# Nanobody design against an Actinoplanes TLP18.3/Psb32/MOLO-1 protein

The target was the Actinoplanes protein annotated as "TLP18.3, Psb32 and MOLO-1 founding protein of phosphatase", possibly a single domain of it. The binder was a 120-residue nanobody, numbered sequentially rather than by an antibody scheme.

Target sequence: MTVGDVTPLEQPVDSPFSTRQLLRLDEALRVADRVTGLNFSIYLGPLEDPSRESAEKLHAQTRDPRRAVLIAVSPEQRKLEIITGSDARKRISDRDAKLAGLSMAASFGGGDLAGGLMIGIDQLASHAGRA

Starting nanobody: QVQLVESGGGLVQPGGSLRLSCAASGFISRNDMMSWVRQAPGEGFEWVSSIYRKIVIDDGDSAKGRFTTSRDDAKNTLYLQMSNLQPEDTGVYYCATFRVTADGARILSWGQGTQVTVSS

In silico complex, binder last:
């Protein structure tokens, strides 16, 4: 180890999640996938205007978009989009997605990004039900 | 254990686009995070983006939403789509893997880097 050397060993400065939070989020996604048969994923980063269309483009790039549920969040822009593919939408209604989104937004406003995401994943998976 | 090879860099005018590729040979564990990191001449390393499992994180401050990171599992390749490039994006772009544990992330491997030069 050298003083002043910028090493990529750990890059927590701009990361919104600790490694423990990453592990917990991954587990939440994996459990949701297993229970529902859907494909849950998270995007954290900037969204272009209009944010819904931006998130839909990201969703289209996921593996098997028809079963995909993308949670796209930009805390700095105060934007949150939940995009469901055509098959996922049959299990999670737009109303259910809005309710989960409101719950997540409340947690984000309180400063709990990872916690809000874990709760939101669980709520969306609960609405989808078992595969 | 995994070897990473970046490609797709080059000389481009301001406003141009490039697509960087990082081909991975060997095994990438589910506990491994793949990242793009860049280094401008005479500067330190700057994180650009990471993919860990089904979590994608793009750095909004440095790239201003102009870069999109993706992965093709079938080709075992990580991509960085760069648009509207500016002179401050000039640098060497590295693909890196990190092992994620509860105690932190540790670098496992770097690629050799690919040079991106934005100049009129």
């Amino acid at each position: 180890m050298t003083v002043g050397d910028v090493t990529p060993l750990e890059q927590p400065v701009d990361s919104p999640f600790s490694t423990r939070q990453l592990l917990r989020l991954d587990e939440a996604l994996r459990v949701a996938d297993r229970v529902t048969g859907l494909n849950f994923s998270i995007y954290l980063g900037p969204l272009e205007d209009p944010s819904r269309e931006s998130a839909e483009k990201l969703h289209a790039q996921t593996r098997d978009p028809r079963r995909a549920v993308l949670i796209a969040v930009s805390p700095e822009q105060r934007k949150l989009e939940i995009i469901t593919g055509s098959d996922a939408r049959k299990r999670i209604s737009d109303r259910d997605a809005k309710l989960a989104g409101l719950s997540m937004a409340a947690s984000f406003g309180g400063g709990d990004l990872a916690g809000g995401l874990m709760i939101g994943i669980d709520q969306l998976a609960s609405h989808a039900g078992r595969a | 254990q995994v070897q990473l090879v970046e490609s797709g860099g080059g000389l481009v005018q301001p406003g141009g686009s490039l697509r960087l590729s990082c081909a991975a040979s060997g095994f990438i564990s589910r506990n491994d995070m793949m990242s793009w990191v860049r280094q401008a001449p005479g500067e330190g390393f700057e994180w650009v983006s990471s993919i860990y499992r089904k979590i994608v994180i793009d750095d909004g401050d440095s790239a201003k939403g102009r870069f999109t990171t993706s992965r093709d599992d079938a080709k075992n390749t990580l991509y960085l789509q760069m648009s509207n490039l500016q002179p401050e994006d000039t640098g060497v772009y590295y693909c890196a893997t990190f092992r994620v544990t509860a105690d932190g992330a540790r670098i496992l491997s770097w690629g050799q880097g690919t040079q991106v030069t934005v100049s009129s």

The site on the target comprised a loop from Val6 to Phe17, a helix from Thr19 to Asp33, and a strand from Asn39 to Leu44. The nanobody's CDR2 paired with that strand and leaned against the helix, CDR3 reached the start of the helix, and framework residues met the loop.

All structures and binding outcomes here were computational estimates, and none was measured. Each design was built on the best one so far, called the reference, and compared with it.

## 1. D58E/V100H

D58E/V100H was predicted to be very damaging. In the starting nanobody, CDR2 Asp58 hydrogen-bonded to target Tyr43 and paired its backbone with Leu44, while CDR3 Val100 rested on target Thr19 and Leu23. The mutant had no reliable pose. A longer acid beside the strand or a polar ring against Leu23 could have been responsible.

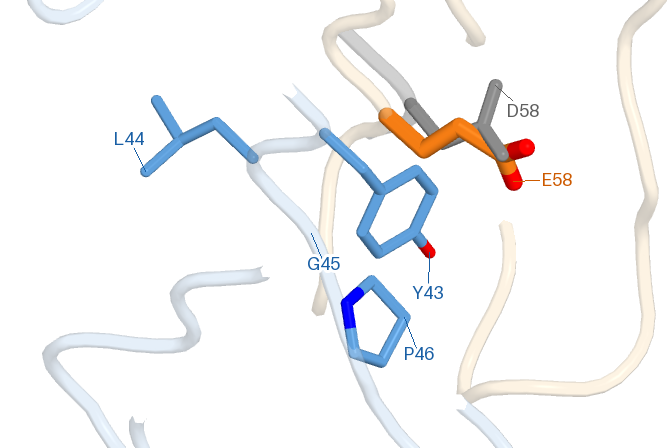
D58E beside target Tyr43, Leu44, Gly45 and Pro46, with the old side chain gray, the new one orange and target residues blue. These views use one predicted model apiece and draw its polar contacts as dashes; some don't hold up in repeat predictions, and the text doesn't count them.

## 2. A105E

With A105E, predicted affinity decreased sharply. CDR3 Ala105 had only grazed target Glu10 and Thr19, yet the mutant could not be placed with confidence. Glutamate may have been too large for the gap, or repelled by Glu10.

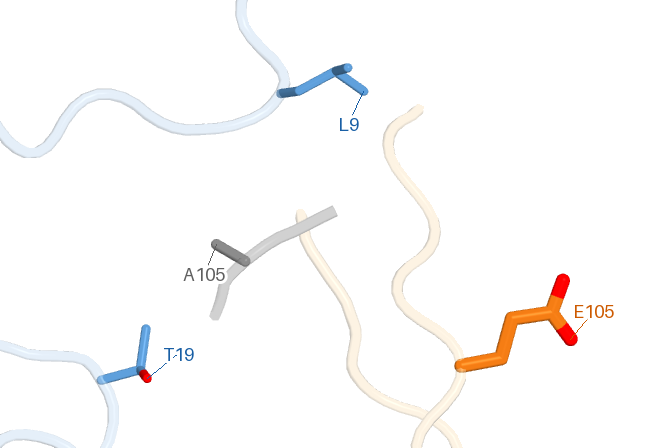
A105E overlaid on the earlier pose, near target Leu9 and Thr19.

## 3. G104K

G104K was predicted to be tolerated, with no gain, and was not kept. Like the glycine, CDR3 Lys104 hydrogen-bonded to target Thr19 through its backbone, which probably explained why the side chain mattered little. Framework Trp47 shifted its packing from target Asp14 to Val13.

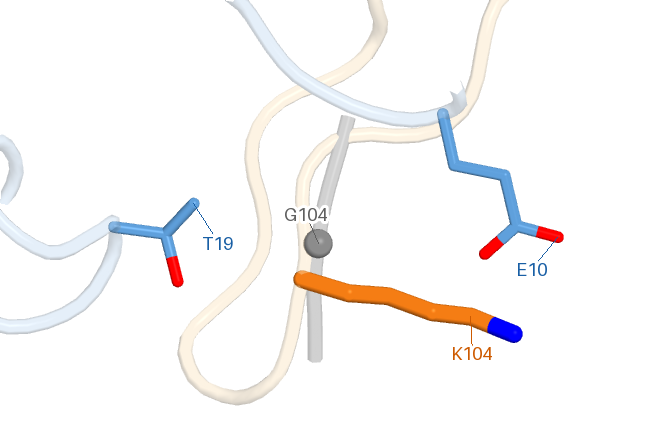
G104K with target Glu10 and Thr19.

## 4. D103L

D103L made a poorer predicted binder. CDR3 Asp103 had formed a salt bridge with target Arg20, and the mutant lacked a dependable pose. Leucine cannot pair with a charge, so the bridge likely helped anchor this loop.

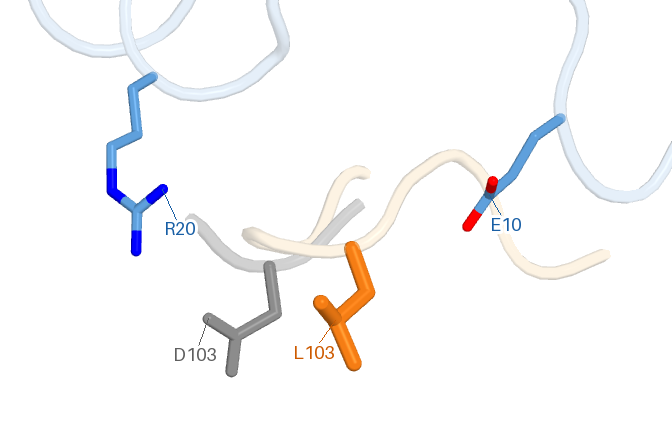
D103L overlaid on the earlier pose, near target Glu10 and Arg20.

## 5. T101L

T101L was predicted to be harmless but brought no benefit, so it was dropped. CDR3 Leu101 kept the backbone hydrogen bond to target Thr19 and added no packing. Elsewhere, binder Phe45 lost contact with target Val6, and binder Ile107 with Pro8.

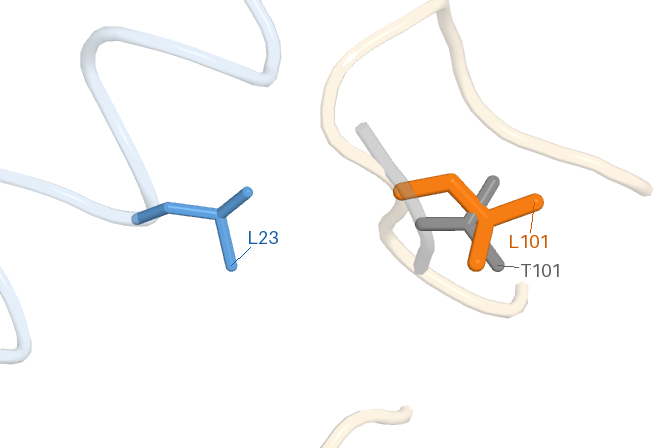
T101L beside target Leu23.

## 6. I55L

I55L left predicted affinity about unchanged and was not adopted. CDR2 Ile55 had nestled among target Leu25, Leu29 and Ile42. The mutant docked differently, with Leu55 making no consistent contact, so the tie did not show that leucine could fill the same pocket.

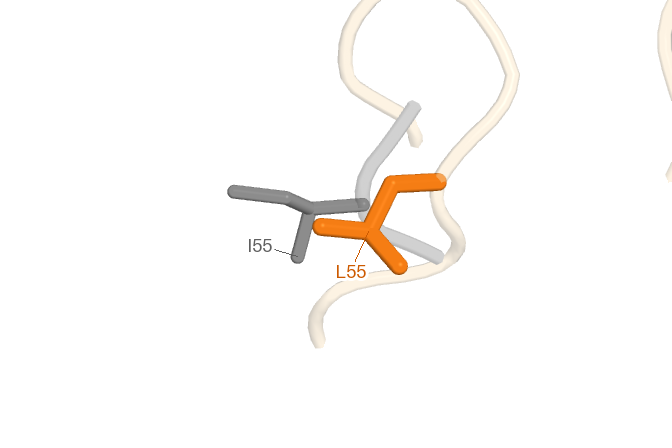
I55L with the old binder overlaid on the new pose, where no target residue was close enough to draw.

## 7. A102E

A102E was predicted to be helpful and became the reference. CDR3 Glu102 retained alanine's backbone hydrogen bond to target Arg20 and added packing against Leu23. The longer side chain probably covered more of the helix, and its charge may have suited the neighboring arginine.

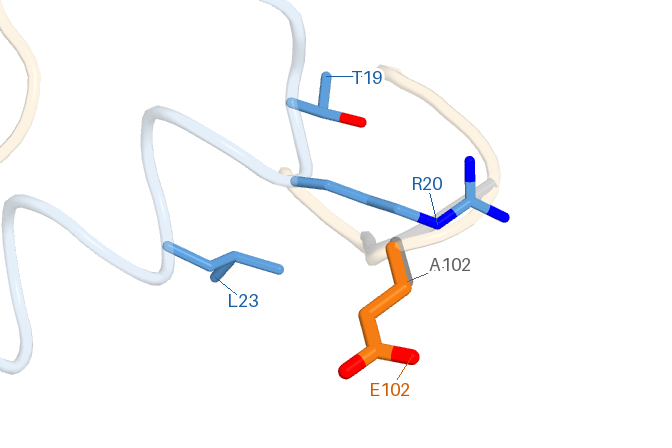
A102E with target Thr19, Arg20 and Leu23.

## 8. R30D/S50R

R30D/S50R was a much poorer predicted binder. The binder's Arg30, in CDR1, had formed a salt bridge with target Asp26 while lying against the target's own Arg30. CDR2 Ser50 had made no lasting contact. No convincing pose emerged for the mutant. Aspartate may have repelled Asp26, or the new arginine may have crowded the interface.

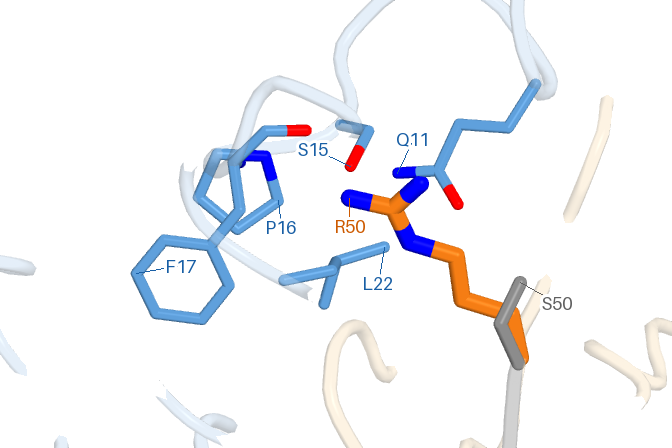
S50R overlaid on the earlier pose, near target Gln11, Ser15, Pro16, Phe17 and Leu22.

## 9. V56Q

Predicted affinity decreased with V56Q. CDR2 Val56 had paired its backbone with target Ile42 and Leu44 and lain against Tyr43. The pose changed, leaving Gln56 without a stable contact. Valine's branched shape favors strands, so glutamine may have weakened the pairing as well as the packing.

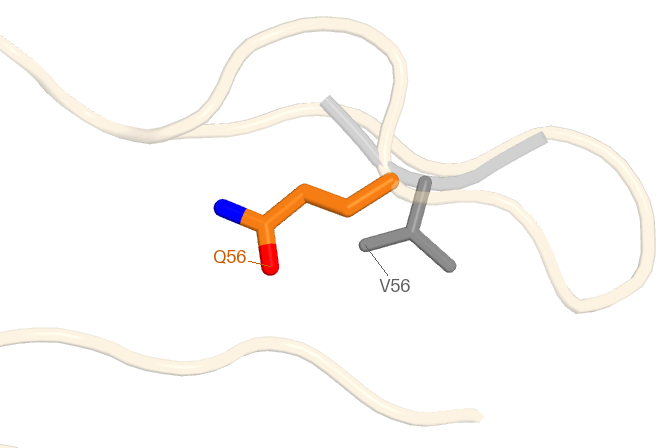
V56Q with the old binder overlaid on the new pose, with no target residue near enough to draw.

## 10. D58N/V100I

D58N/V100I was predicted to be advantageous, and both mutations entered the reference. Binder Asn58 preserved the contacts with target Tyr43 and Leu44, and binder Ile100 still sat on Thr19 and Leu23. The unchanged contacts did not explain the gain. Removing a charge or adding a little hydrophobic surface might have helped, but neither mutation was tested alone.

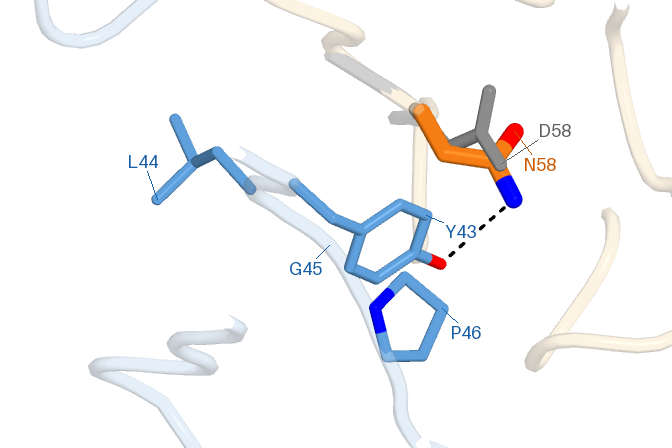
D58N beside target Tyr43, Leu44, Gly45 and Pro46.

## 11. T101Y/A105Q

T101Y/A105Q was predicted to be harmful. In CDR3, Tyr101 kept the backbone bond to target Thr19, and Gln105 reached target Pro12, where alanine had only brushed Glu10 and Thr19. These contacts gave no clear reason for the loss. Together with A105E, it hinted that position 105 preferred a small residue, though tyrosine could also have been the cause.

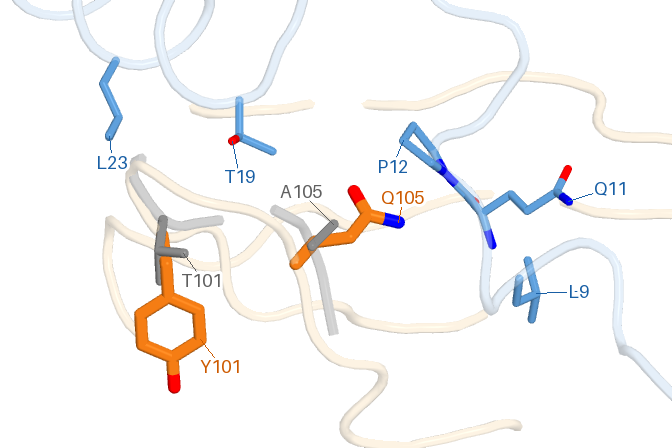
T101Y/A105Q with target Leu9, Gln11, Pro12, Thr19 and Leu23.

## 12. S35A/Y52D

S35A/Y52D caused a large decrease in predicted affinity, and its pose was uncertain. CDR1 Ser35 had had no regular partner, whereas CDR2 Tyr52 had packed against target Leu22 and Asp26. An acid beside a leucine and another acid was the likelier problem, although S35A could not be excluded.

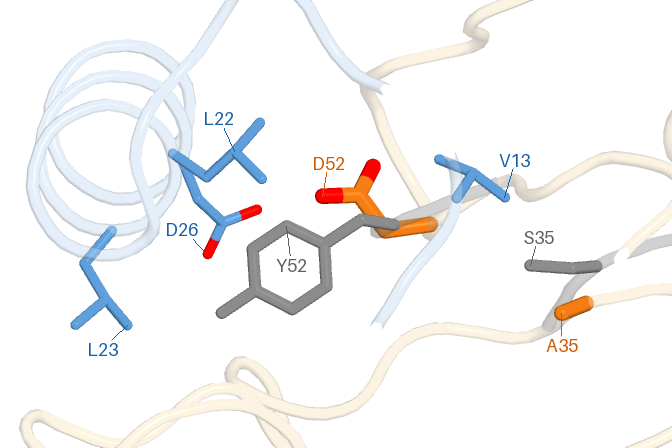
S35A/Y52D with target Val13, Leu22, Leu23 and Asp26.

## 13. Y52R

Y52R was also predicted to be severely damaging. Arginine at this CDR2 position might have paired with target Asp26, but no trustworthy pose resulted. Together with the previous design, this suggested that covering target Leu22 called for an uncharged side chain.

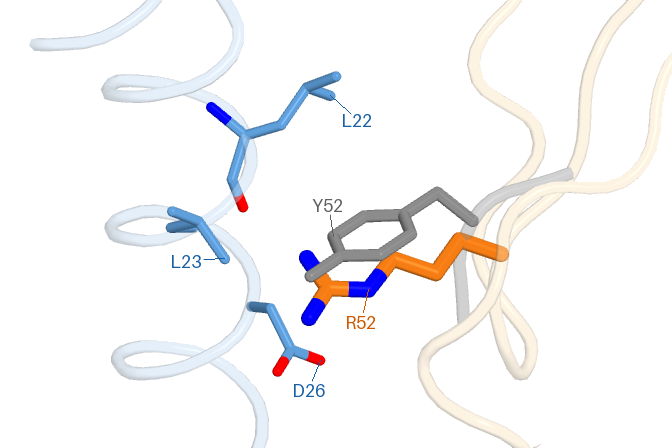
Y52R overlaid on the earlier pose, near target Leu22, Leu23 and Asp26.

## 14. N58T/F98Y

N58T/F98Y was a better predicted binder and replaced the reference. Binder Thr58 gave up the hydrogen bond to target Tyr43, but kept the packing there and the pairing with Leu44, and added Pro46. CDR3 Phe98 had by then lost its starting contact with target Leu9. Tyr98 hydrogen-bonded to the Leu9 backbone and packed on Leu9, Gln11 and Pro12, and binder Ala105 also reached Pro12. Threonine's preference for strands and tyrosine's hydroxyl could each have contributed.

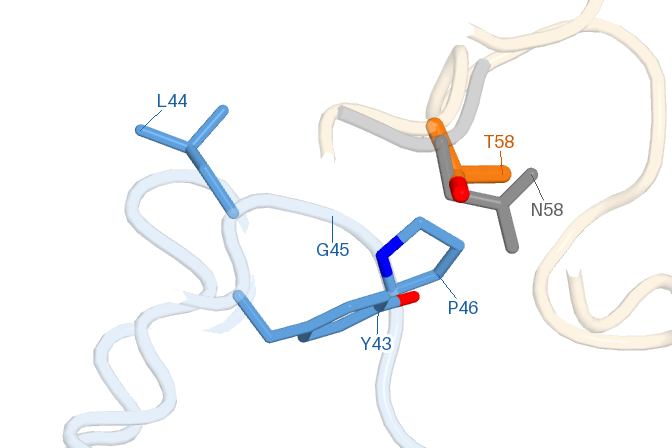
N58T beside target Tyr43, Leu44, Gly45 and Pro46.

## 15. Y52L

Predicted affinity increased with Y52L, which was carried forward. Binder Leu52 stayed on target Leu22 but no longer touched Asp26. Binder Ser50 gained a hydrogen bond to the target Pro12 backbone, and binder Arg53 moved against target Arg30 despite their like charges. Binder Arg30 lost its salt bridge to Asp26, and binder Ile55 its contact with Leu22. A compact hydrophobe may have let CDR2 settle better while still covering Leu22.

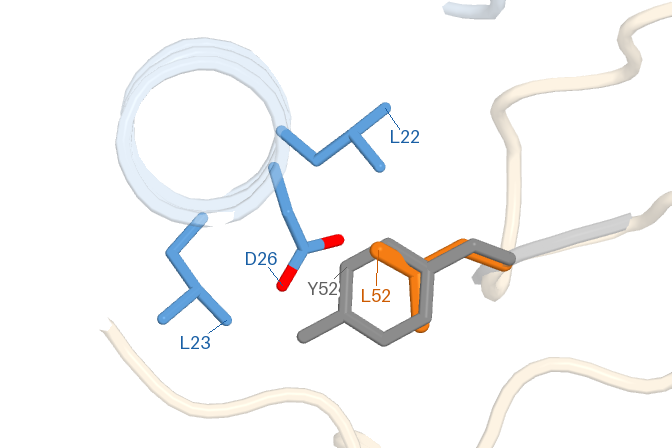
Y52L with target Leu22, Leu23 and Asp26.

## 16. I55S

I55S was predicted to be very harmful. Binder Ile55 had packed against target Leu25, Asp26, Leu29 and Ile42, whereas Ser55 held no persistent contact in an altered pose. Serine was probably too small and polar for this mostly hydrophobic pocket. Leucine had also changed the pose, though without the predicted penalty.

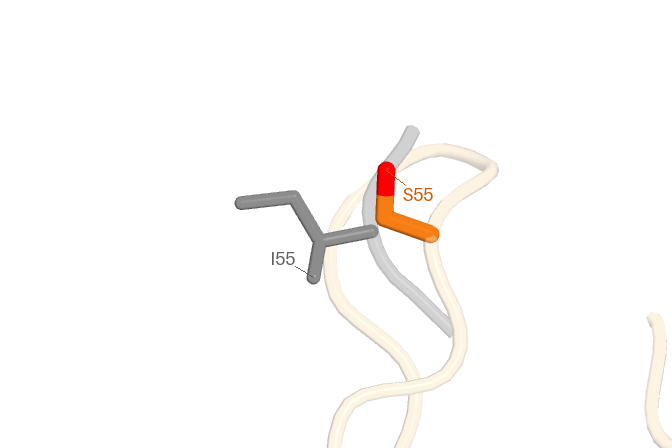
I55S with the old binder overlaid on the new pose, with no target residue within drawing range.

## The best design and what the target favored

Design 15 was the best overall, carrying Y52L/D58T/F98Y/V100I/A102E relative to the start. It was a far better predicted binder than the starting nanobody, with a confidently modelled interface.

Final nanobody: QVQLVESGGGLVQPGGSLRLSCAASGFISRNDMMSWVRQAPGEGFEWVSSILRKIVITDGDSAKGRFTTSRDDAKNTLYLQMSNLQPEDTGVYYCATYRITEDGARILSWGQGTQVTVSS

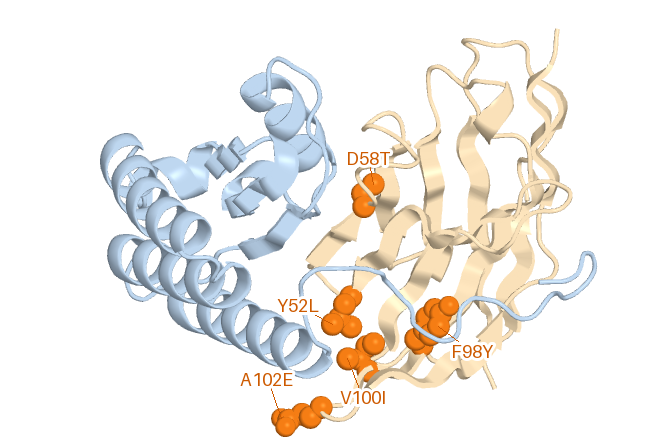
The final complex, with the target pale blue, the binder pale orange and side chains that differ from the start as orange spheres.

The predictions favored a CDR2 that paired with the target strand at Ile42 and Leu44. Binder Ile55 filled the pocket between helix and strand, Val56 lay on Tyr43, and neutral asparagine or threonine at 58 featured in the improved designs. Position 52 did best with leucine against target Leu22. Binder Arg53 and Lys54, never varied, formed salt bridges with target Asp26 and Asp33.

In CDR3, the predictions favored acids at 102 and 103, both bridging to target Arg20 in the final model. The best design also had hydrophobic Ile100 on target Leu23, Tyr98 against the loop from Leu9 to Pro12, and a small residue at 105. Positions 101 and 104 bonded to target Thr19 through their backbones and accepted leucine and lysine, respectively, without gain.

The predictions argued against a charge at binder position 52, serine at 55, glutamine at 56, losing the acid at 103, and glutamate at 105. D58E/V100H, R30D/S50R and T101Y/A105Q were also disfavored, but only as pairs.